# A nanobody against an actinomycete S4 domain protein

The starting design was a nanobody (VHH) modelled against an RNA-binding S4 domain-containing protein from Actinomycetes.

Target sequence: MAHPGTEPVDVPIRDTAIRLGQFLKLSGLIDSGADAKAVIANGLVTVNGEVENRRGRQLQPADVVMFAGRGARVAAG

Starting nanobody: DVQLVESGGGVVQPGGSLRLSCVASGYTSRLFMMGWYRQAPGKEREKVAHIYSDGVTEYADSAKGRFTISRDESKNTVYLQMNSLRPEDTAAYYCRALELRRSASYWGQGTLVTVSS

This is the structural model for those sequences.
Amino acid sequence: MAHPGTEPVDVPIRDTAIRLGQFLKLSGLIDSGADAKAVIANGLVTVNGEVENRRGRQLQPADVVMFAGRGARVAAG
Amino acid sequence: DVQLVESGGGVVQPGGSLRLSCVASGYTSRLFMMGWYRQAPGKEREKVAHIYSDGVTEYADSAKGRFTISRDESKNTVYLQMNSLRPEDTAAYYCRALELRRSASYWGQGTLVTVSS
Repeated sequence: MAHPGTEPVDVPIRDTAIRLGQFLKLSGLIDSGADAKAVIANGLVTVNGEVENRRGRQLQPADVVMFAGRGARVAAG
Repeated sequence: DVQLVESGGGVVQPGGSLRLSCVASGYTSRLFMMGWYRQAPGKEREKVAHIYSDGVTEYADSAKGRFTISRDESKNTVYLQMNSLRPEDTAAYYCRALELRRSASYWGQGTLVTVSS
């Protein structure tokens, strides 16, 4: 069943990759770096449907990050 | 420190309903997330539902359509309404809260739900 409000928002990056912690801030899913560390460590963030515990996980275009029912997709700049 | 007290567990027949409550106290800053987890004998603890401070909710696939998480902000209490209960829902249910600025997660002592005929 489709959920109109659950489609990830495309978020362009300047480089060929970005770290998960930085992407959470860039995308606006999280307010600060401290928030990113906390939510990742507590298992609240998924990458491509799987819980990711590493703030330094490298993301590439097409990767989808989900947090608190909201999502962002990495897009080429 | 945050204290979480669960209540509302019990024994119920398949198809029945229960409402779990979790009262939070002792927090010094806004609780970013409150939620319910469960652990059946011999299994790992698993997420059932989360509710965030902005009202957004999340559910495990096993809970969607049967369970509803809600929050009474005036009492800092979170509820889990469980309908259409099945024997597979038998577990200890734990309340969880995340106090974001401290990067700290807290757990209640649990309340037992038994679904059997």

Residues are numbered sequentially along each chain, without an antibody numbering scheme. All structures and changes in binding were predicted by computation, and none was confirmed by measurement.

The nanobody sat across two neighbouring patches. On the target's helix side, CDR3 placed L100 against D35 and L98 against N42, while R96 hydrogen-bonded to N42, including its backbone. On the strand and loop side, CDR2 rested Y52 and E58 against target A68. E58 also hydrogen-bonded to the backbone of A68 and G69, and D54 formed a salt bridge with target R70. Between the patches, F32 of CDR1 lay against target V39 and F67.

## CDR2 and the target's A68 loop

Following Y52->N in CDR2 and L100->T in CDR3, the complex showed impaired binding in the prediction. The old side chains had rested on target A68 and D35, respectively, and the mutant could not be placed reliably. Both replacements traded a bulky side chain for a small polar one, which may have left too little surface to bury.

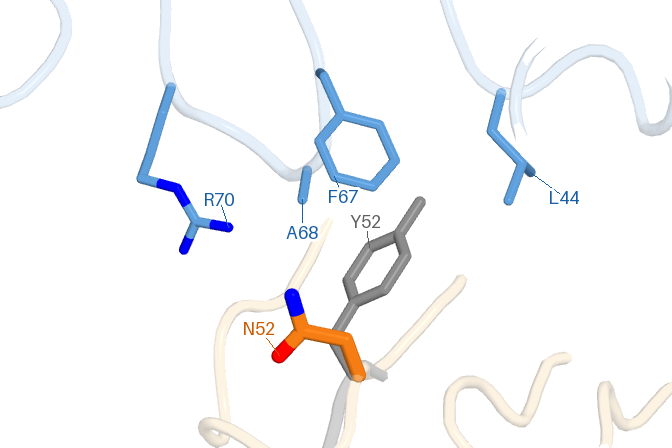
Y52->N overlaid on the earlier pose near target L44, F67, A68 and R70, with the old side chain gray, the new one orange and target residues blue. Each close-up shows one of several predicted models, with close polar atoms joined by dashes; the description keeps to bonds found in a majority of the models.

Checked in silico, V56->S with E58->D in CDR2 looked like an upgrade. V56 had only grazed target A68, G69 and R70, whereas the serine hydroxyl hydrogen-bonded to R70. The shorter D58 stayed against A68 but gave up the backbone hydrogen bonds. In CDR3, S103 gained a hydrogen bond to target N42, while R96 kept only its bond to that residue's backbone. Either replacement could have driven the gain, and both were carried forward.

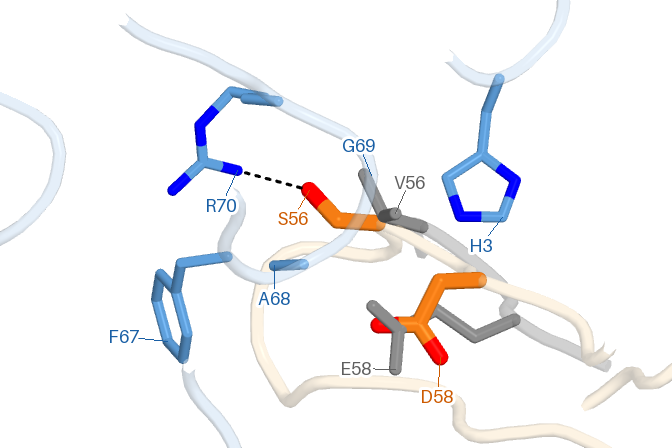
E58->D and V56->S beside target F67, A68, G69 and R70.

## Polar contacts at target N42 and R70

In the mutant with R96->Y and S103->D, predicted binding was much weaker than in the best design so far. Both CDR3 residues had hydrogen-bonded to target N42, and no dependable pose emerged without them. A rigid tyrosine may be unable to reach the backbone as a flexible arginine can, although the aspartate's share was unresolved.

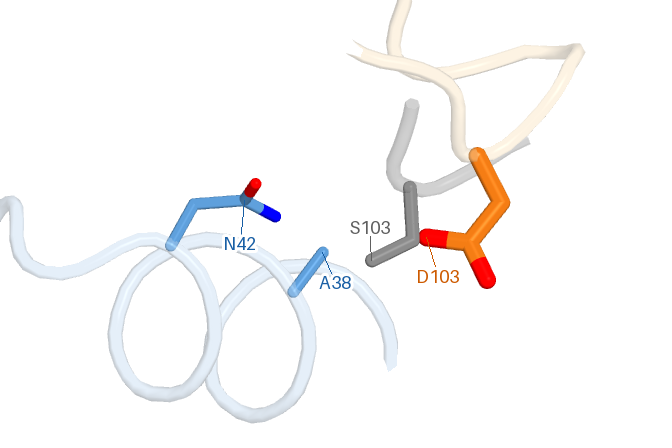
S103->D overlaid on the earlier pose near target A38 and N42.

Under D58->E and S105->A, predicted affinity fell sharply. D58 had lain against target A68, S105 in CDR3 had hydrogen-bonded to N42, and the mutant's placement was uncertain. Alanine lacks the hydroxyl for that bond. Glutamate had been accommodated in the starting design, so its length alone was an incomplete explanation.

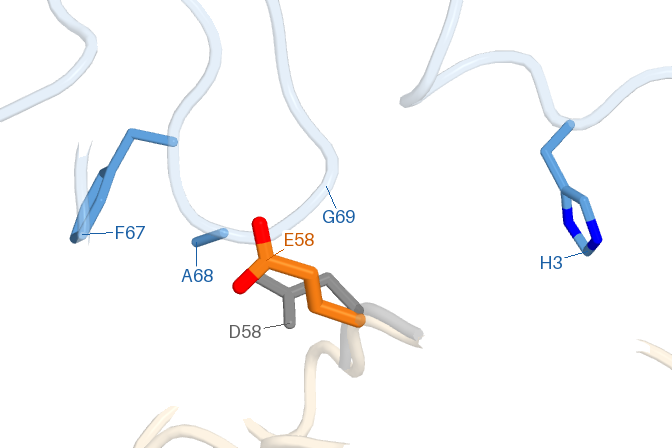
D58->E beside target F67, A68 and G69.

Modeling suggested that, with Y59->W and R96->H, the binder lost affinity. Position 59 in CDR2 had no lasting target contact with either ring. H96 lost the arginine's hydrogen bond to the N42 backbone, plausibly because histidine is shorter. Binder S103 also lost its bond to N42, and F32 its contact with target L44.

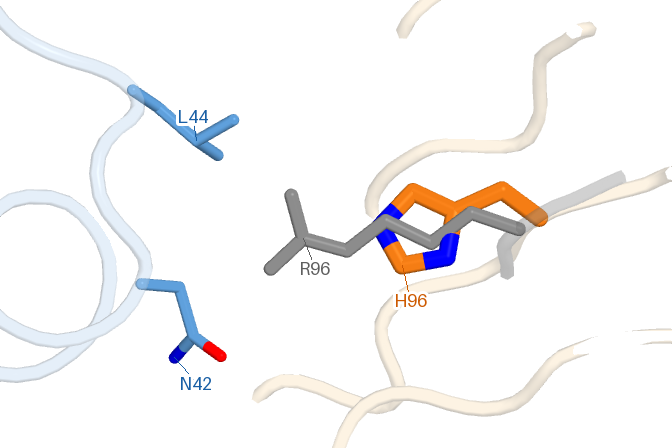
R96->H near target N42 and L44.

The complex bearing R96->Y and S103->N was likely far looser than with the best design so far. Hydrogen bonds to target N42 from both positions gave way to an unresolved pose. Tyrosine at 96 had now fared badly beside both a charged and a neutral residue at 103, which cast suspicion on the loss of arginine.

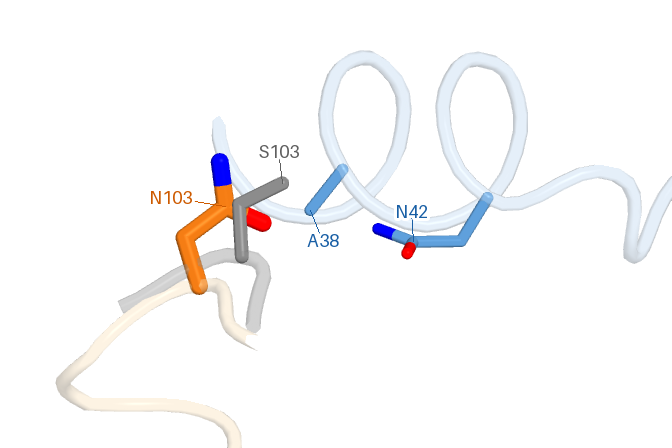
S103->N overlaid on the earlier pose near target A38 and N42.

Following F32->W in CDR1 and T57->D in CDR2, the modelled complex showed greatly impaired binding. F32 had nestled among target V39, L44 and F67, while T57 only brushed A68 and G69. No trustworthy pose was found. Tryptophan may have crowded the hydrophobic patch, though the added charge at 57 could also have mattered.

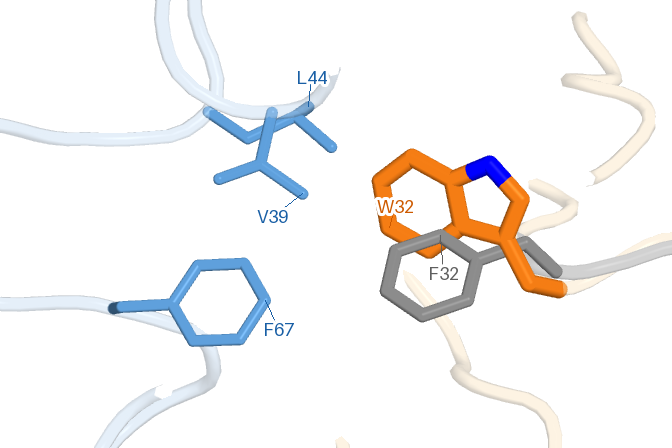
F32->W overlaid on the earlier pose against target V39, L44 and F67.

On computational testing, S56->H with S103->T looked like a downgrade. H56 leaned against target R70 where serine had hydrogen-bonded, and T103 bonded to N42 through a backbone group. Binder S105 gained a backbone hydrogen bond with N42, and M33 took over from F32 against target L44. These new contacts apparently did not make up for those displaced.

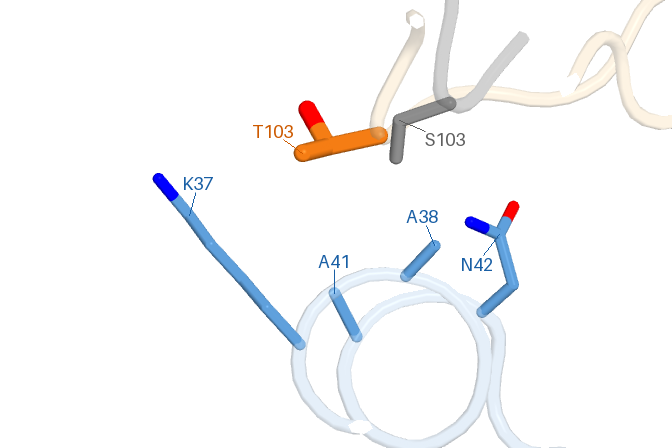
S103->T beside target K37, A38, A41 and N42.

## The hydrophobic patch and its rim

In the mutant with Y52->F and L98->Q, computed binding was far weaker than in the best design so far. Y52 had covered target F67 and A68, and L98 in CDR3 had rested on N42. The mutant had no reliable placement. Losing the tyrosine hydroxyl, making position 98 polar, or both could have been responsible.

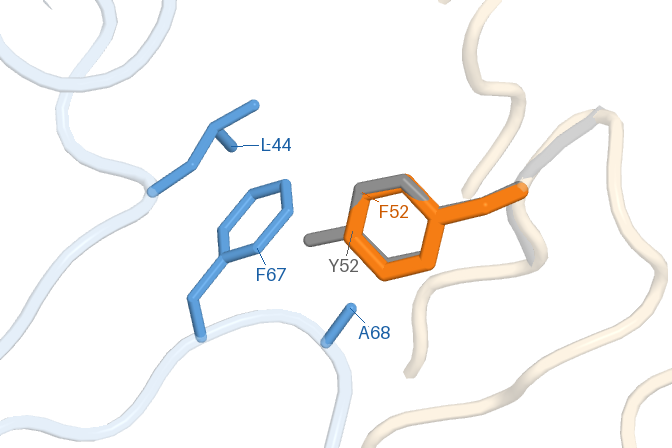
Y52->F overlaid on the earlier pose near target L44, F67 and A68.

Under L98->F and S103->D, predicted affinity went up. Leucine had lain against target N42, and the broader phenylalanine extended that contact to A38 and L44. D103 kept the hydrogen bond to N42, whose amide can donate to a carboxylate. Extra nonpolar burial was a plausible source of the gain, and aspartate at 103 was evidently acceptable with R96 present. Both replacements were kept.

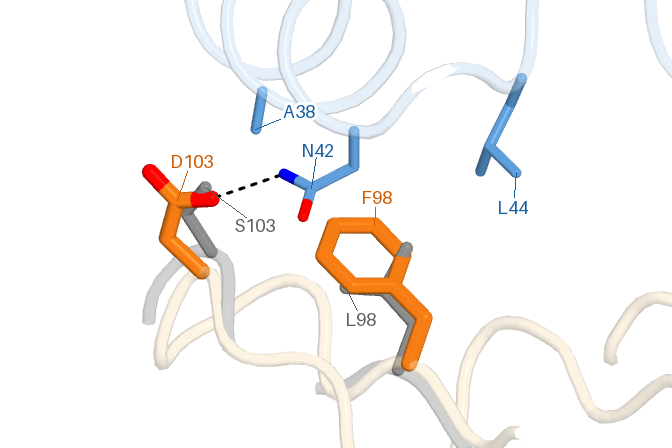
L98->F and S103->D beside target A38, N42 and L44.

Modeling suggested that, upon F32->Y and Y52->A, the binder lost much of its affinity. The original rings had together covered target V39, L44, F67 and A68, and the mutant could not be positioned with any certainty. Alanine removed one ring and tyrosine added a hydroxyl to the other, so both may have harmed the nonpolar contact.

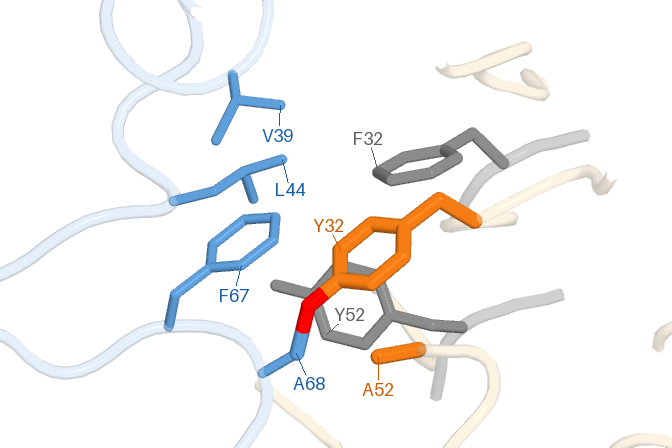
F32->Y and Y52->A near target V39, L44, F67 and A68.

The complex bearing R30->H and S105->N was likely tighter than with the best design so far. Position 30 in CDR1 made no persistent target contact before or after. S105 by then only skimmed target N42, whereas the longer asparagine hydrogen-bonded to it. Amides can both donate and accept, making this pairing a reasonable explanation, though an indirect effect of H30 remained possible. Both replacements were carried forward.

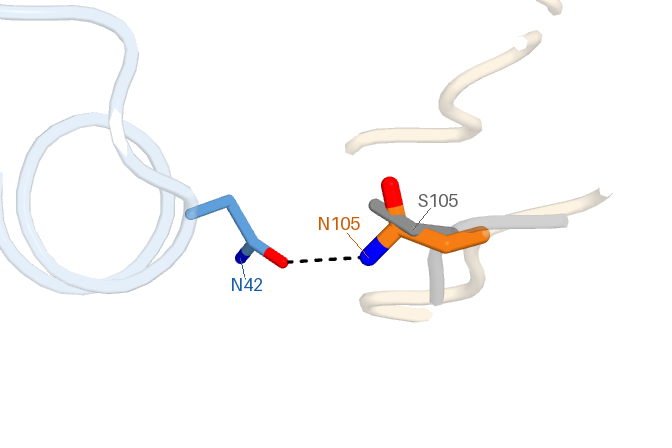
S105->N beside target N42.

## Across the strand and helix contacts

Following T57->I and D58->L, the complex showed severely impaired binding in the model. I57 only grazed target G69. D58 had by then both touched A68 and hydrogen-bonded to its backbone, and leucine did neither. The binder's contacts from F32 to V39, Y52 to F67 and S56 to R70 also disappeared, suggesting that the polar side chain had helped to seat the wider interface.

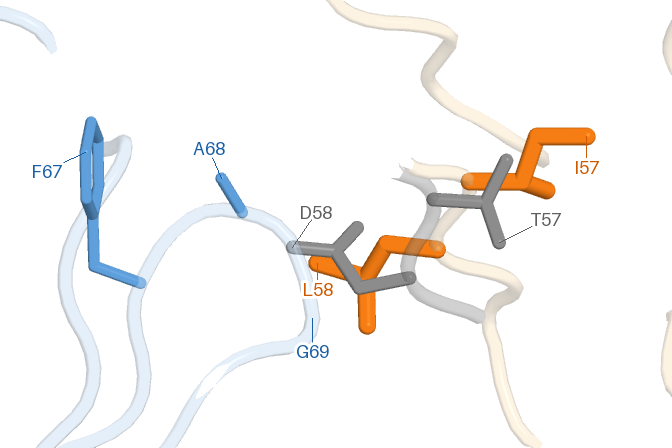
D58->L and T57->I near target F67, A68 and G69.

Checked in silico, D54->Q with F98->L looked like a step down. D54, now only lightly touching target R70, became a glutamine with no stable contact, and binder S56 lost its hydrogen bond to R70. L98 still met target N42 but no longer reached L44. This fitted a benefit from the ring at 98, without separating it from the lost charge at 54.

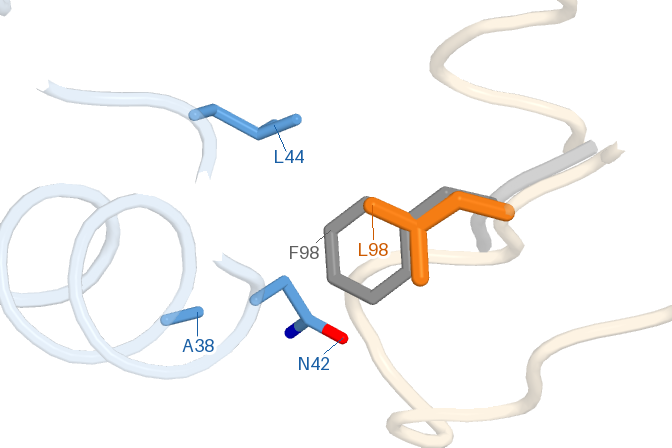
F98->L beside target A38, N42 and L44.

In the mutant with M33->I and D54->Y, predicted binding was much weaker than in the best design so far. M33 in CDR1 and D54 had only brushed target L44 and R70, respectively, yet no credible pose remained. Such light contacts did not explain so large a loss.

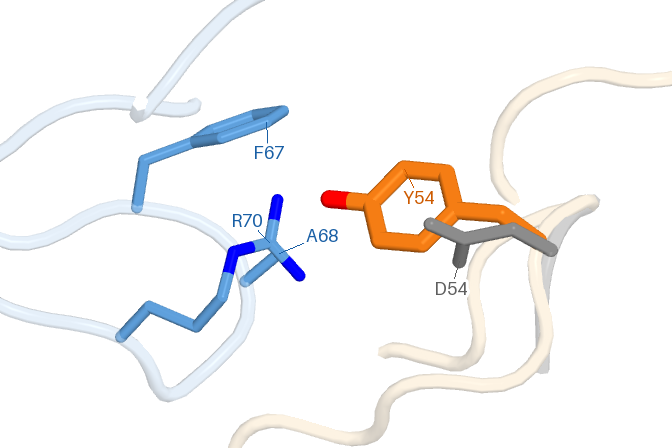
D54->Y overlaid on the earlier pose near target F67, A68 and R70.

Under F32->L and D103->N, computed affinity went down. Leucine only skimmed target V39, L44 and F67, where phenylalanine had fitted closely, while N103 preserved the hydrogen bond to N42. Binder S56 lost its bond to R70, and D58 let go of A68. An underfilled hydrophobic patch seemed the likelier cause, although the charge at 103 had changed too.

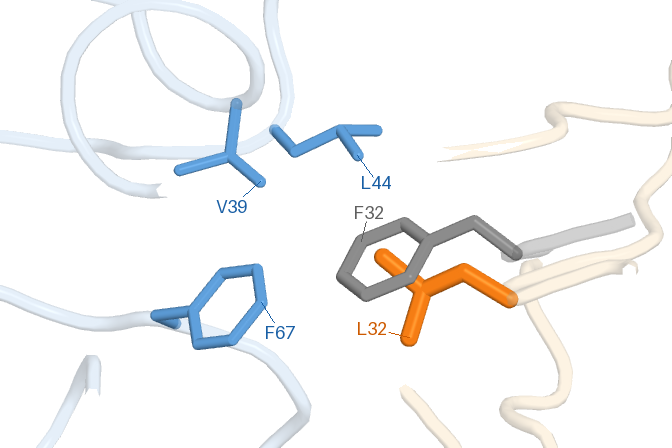
F32->L against target V39, L44 and F67.

Modeling suggested that Y52->A with S56->A cost the binder a great deal of affinity. Y52 had lain over target F67 and A68, S56 had hydrogen-bonded to R70, and the mutant lacked a convincing pose. A methyl group could replace neither the ring's surface nor the hydroxyl's bond.

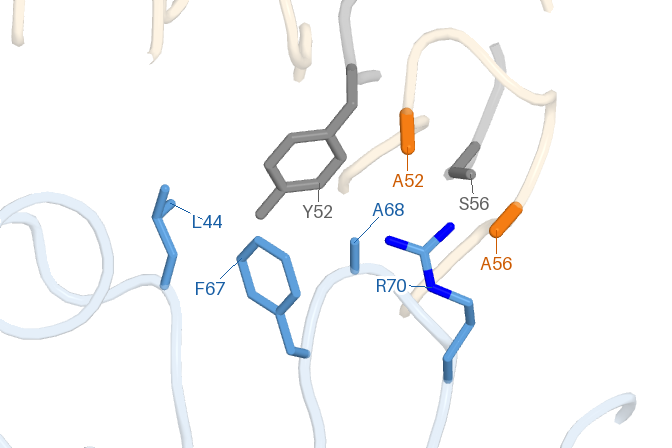
Y52->A and S56->A near target L44, F67, A68 and R70.

The complex bearing S56->F and R96->H was likely much looser than with the best design so far. The old side chains had hydrogen-bonded to target R70 and the N42 backbone, respectively, and the new pose was unreliable. Phenylalanine offers no hydroxyl and histidine has less reach, so both patches may have lost an anchor.

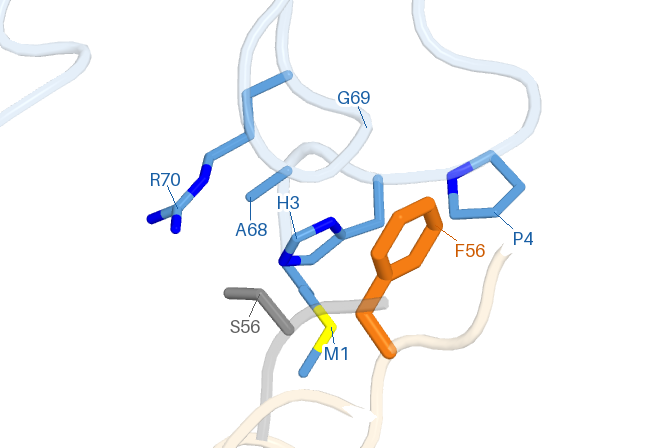
S56->F overlaid on the earlier pose near target A68, G69 and R70.

## What the target favors

The best design overall carried R30->H, V56->S, E58->D, L98->F, S103->D and S105->N. It was predicted to bind far better than the start, with moderate confidence in its interface.

Final nanobody: DVQLVESGGGVVQPGGSLRLSCVASGYTSHLFMMGWYRQAPGKEREKVAHIYSDGSTDYADSAKGRFTISRDESKNTVYLQMNSLRPEDTAAYYCRAFELRRDANYWGQGTLVTVSS

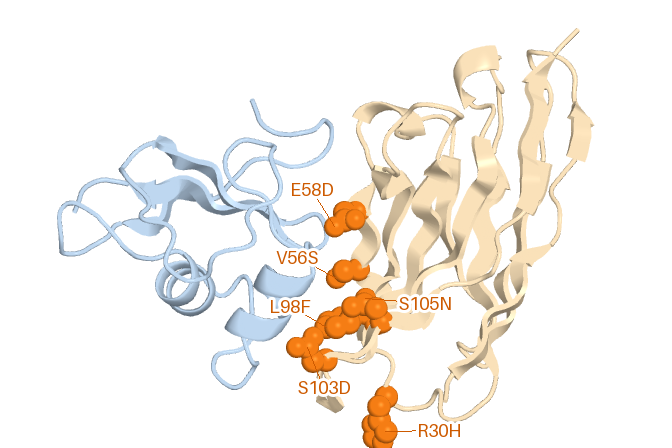
The final complex, with the target pale blue, the binder pale orange and side chains that differ from the start as orange spheres.

Because replacements came in pairs, each preference was an inference. The predictions favored aromatic cover of the target's hydrophobic patch: binder F32 on V39, L44 and F67, Y52 on F67 and A68, and F98 on L44 and N42, with L100 nearby on A38. They favored polar partners around target N42, namely a long arginine at 96 for its backbone and hydrogen-bonding side chains such as D103 and N105. In CDR2, they favored a small hydroxyl at 56 for target R70 and a short acid at 58 for the A68 backbone.

The predictions argued against replacing F32, Y52 or R96, even with similar residues, since every such mutant fared worse. They also disfavored rings at 56, a nonpolar side chain at 58 and giving up the aspartate at 54.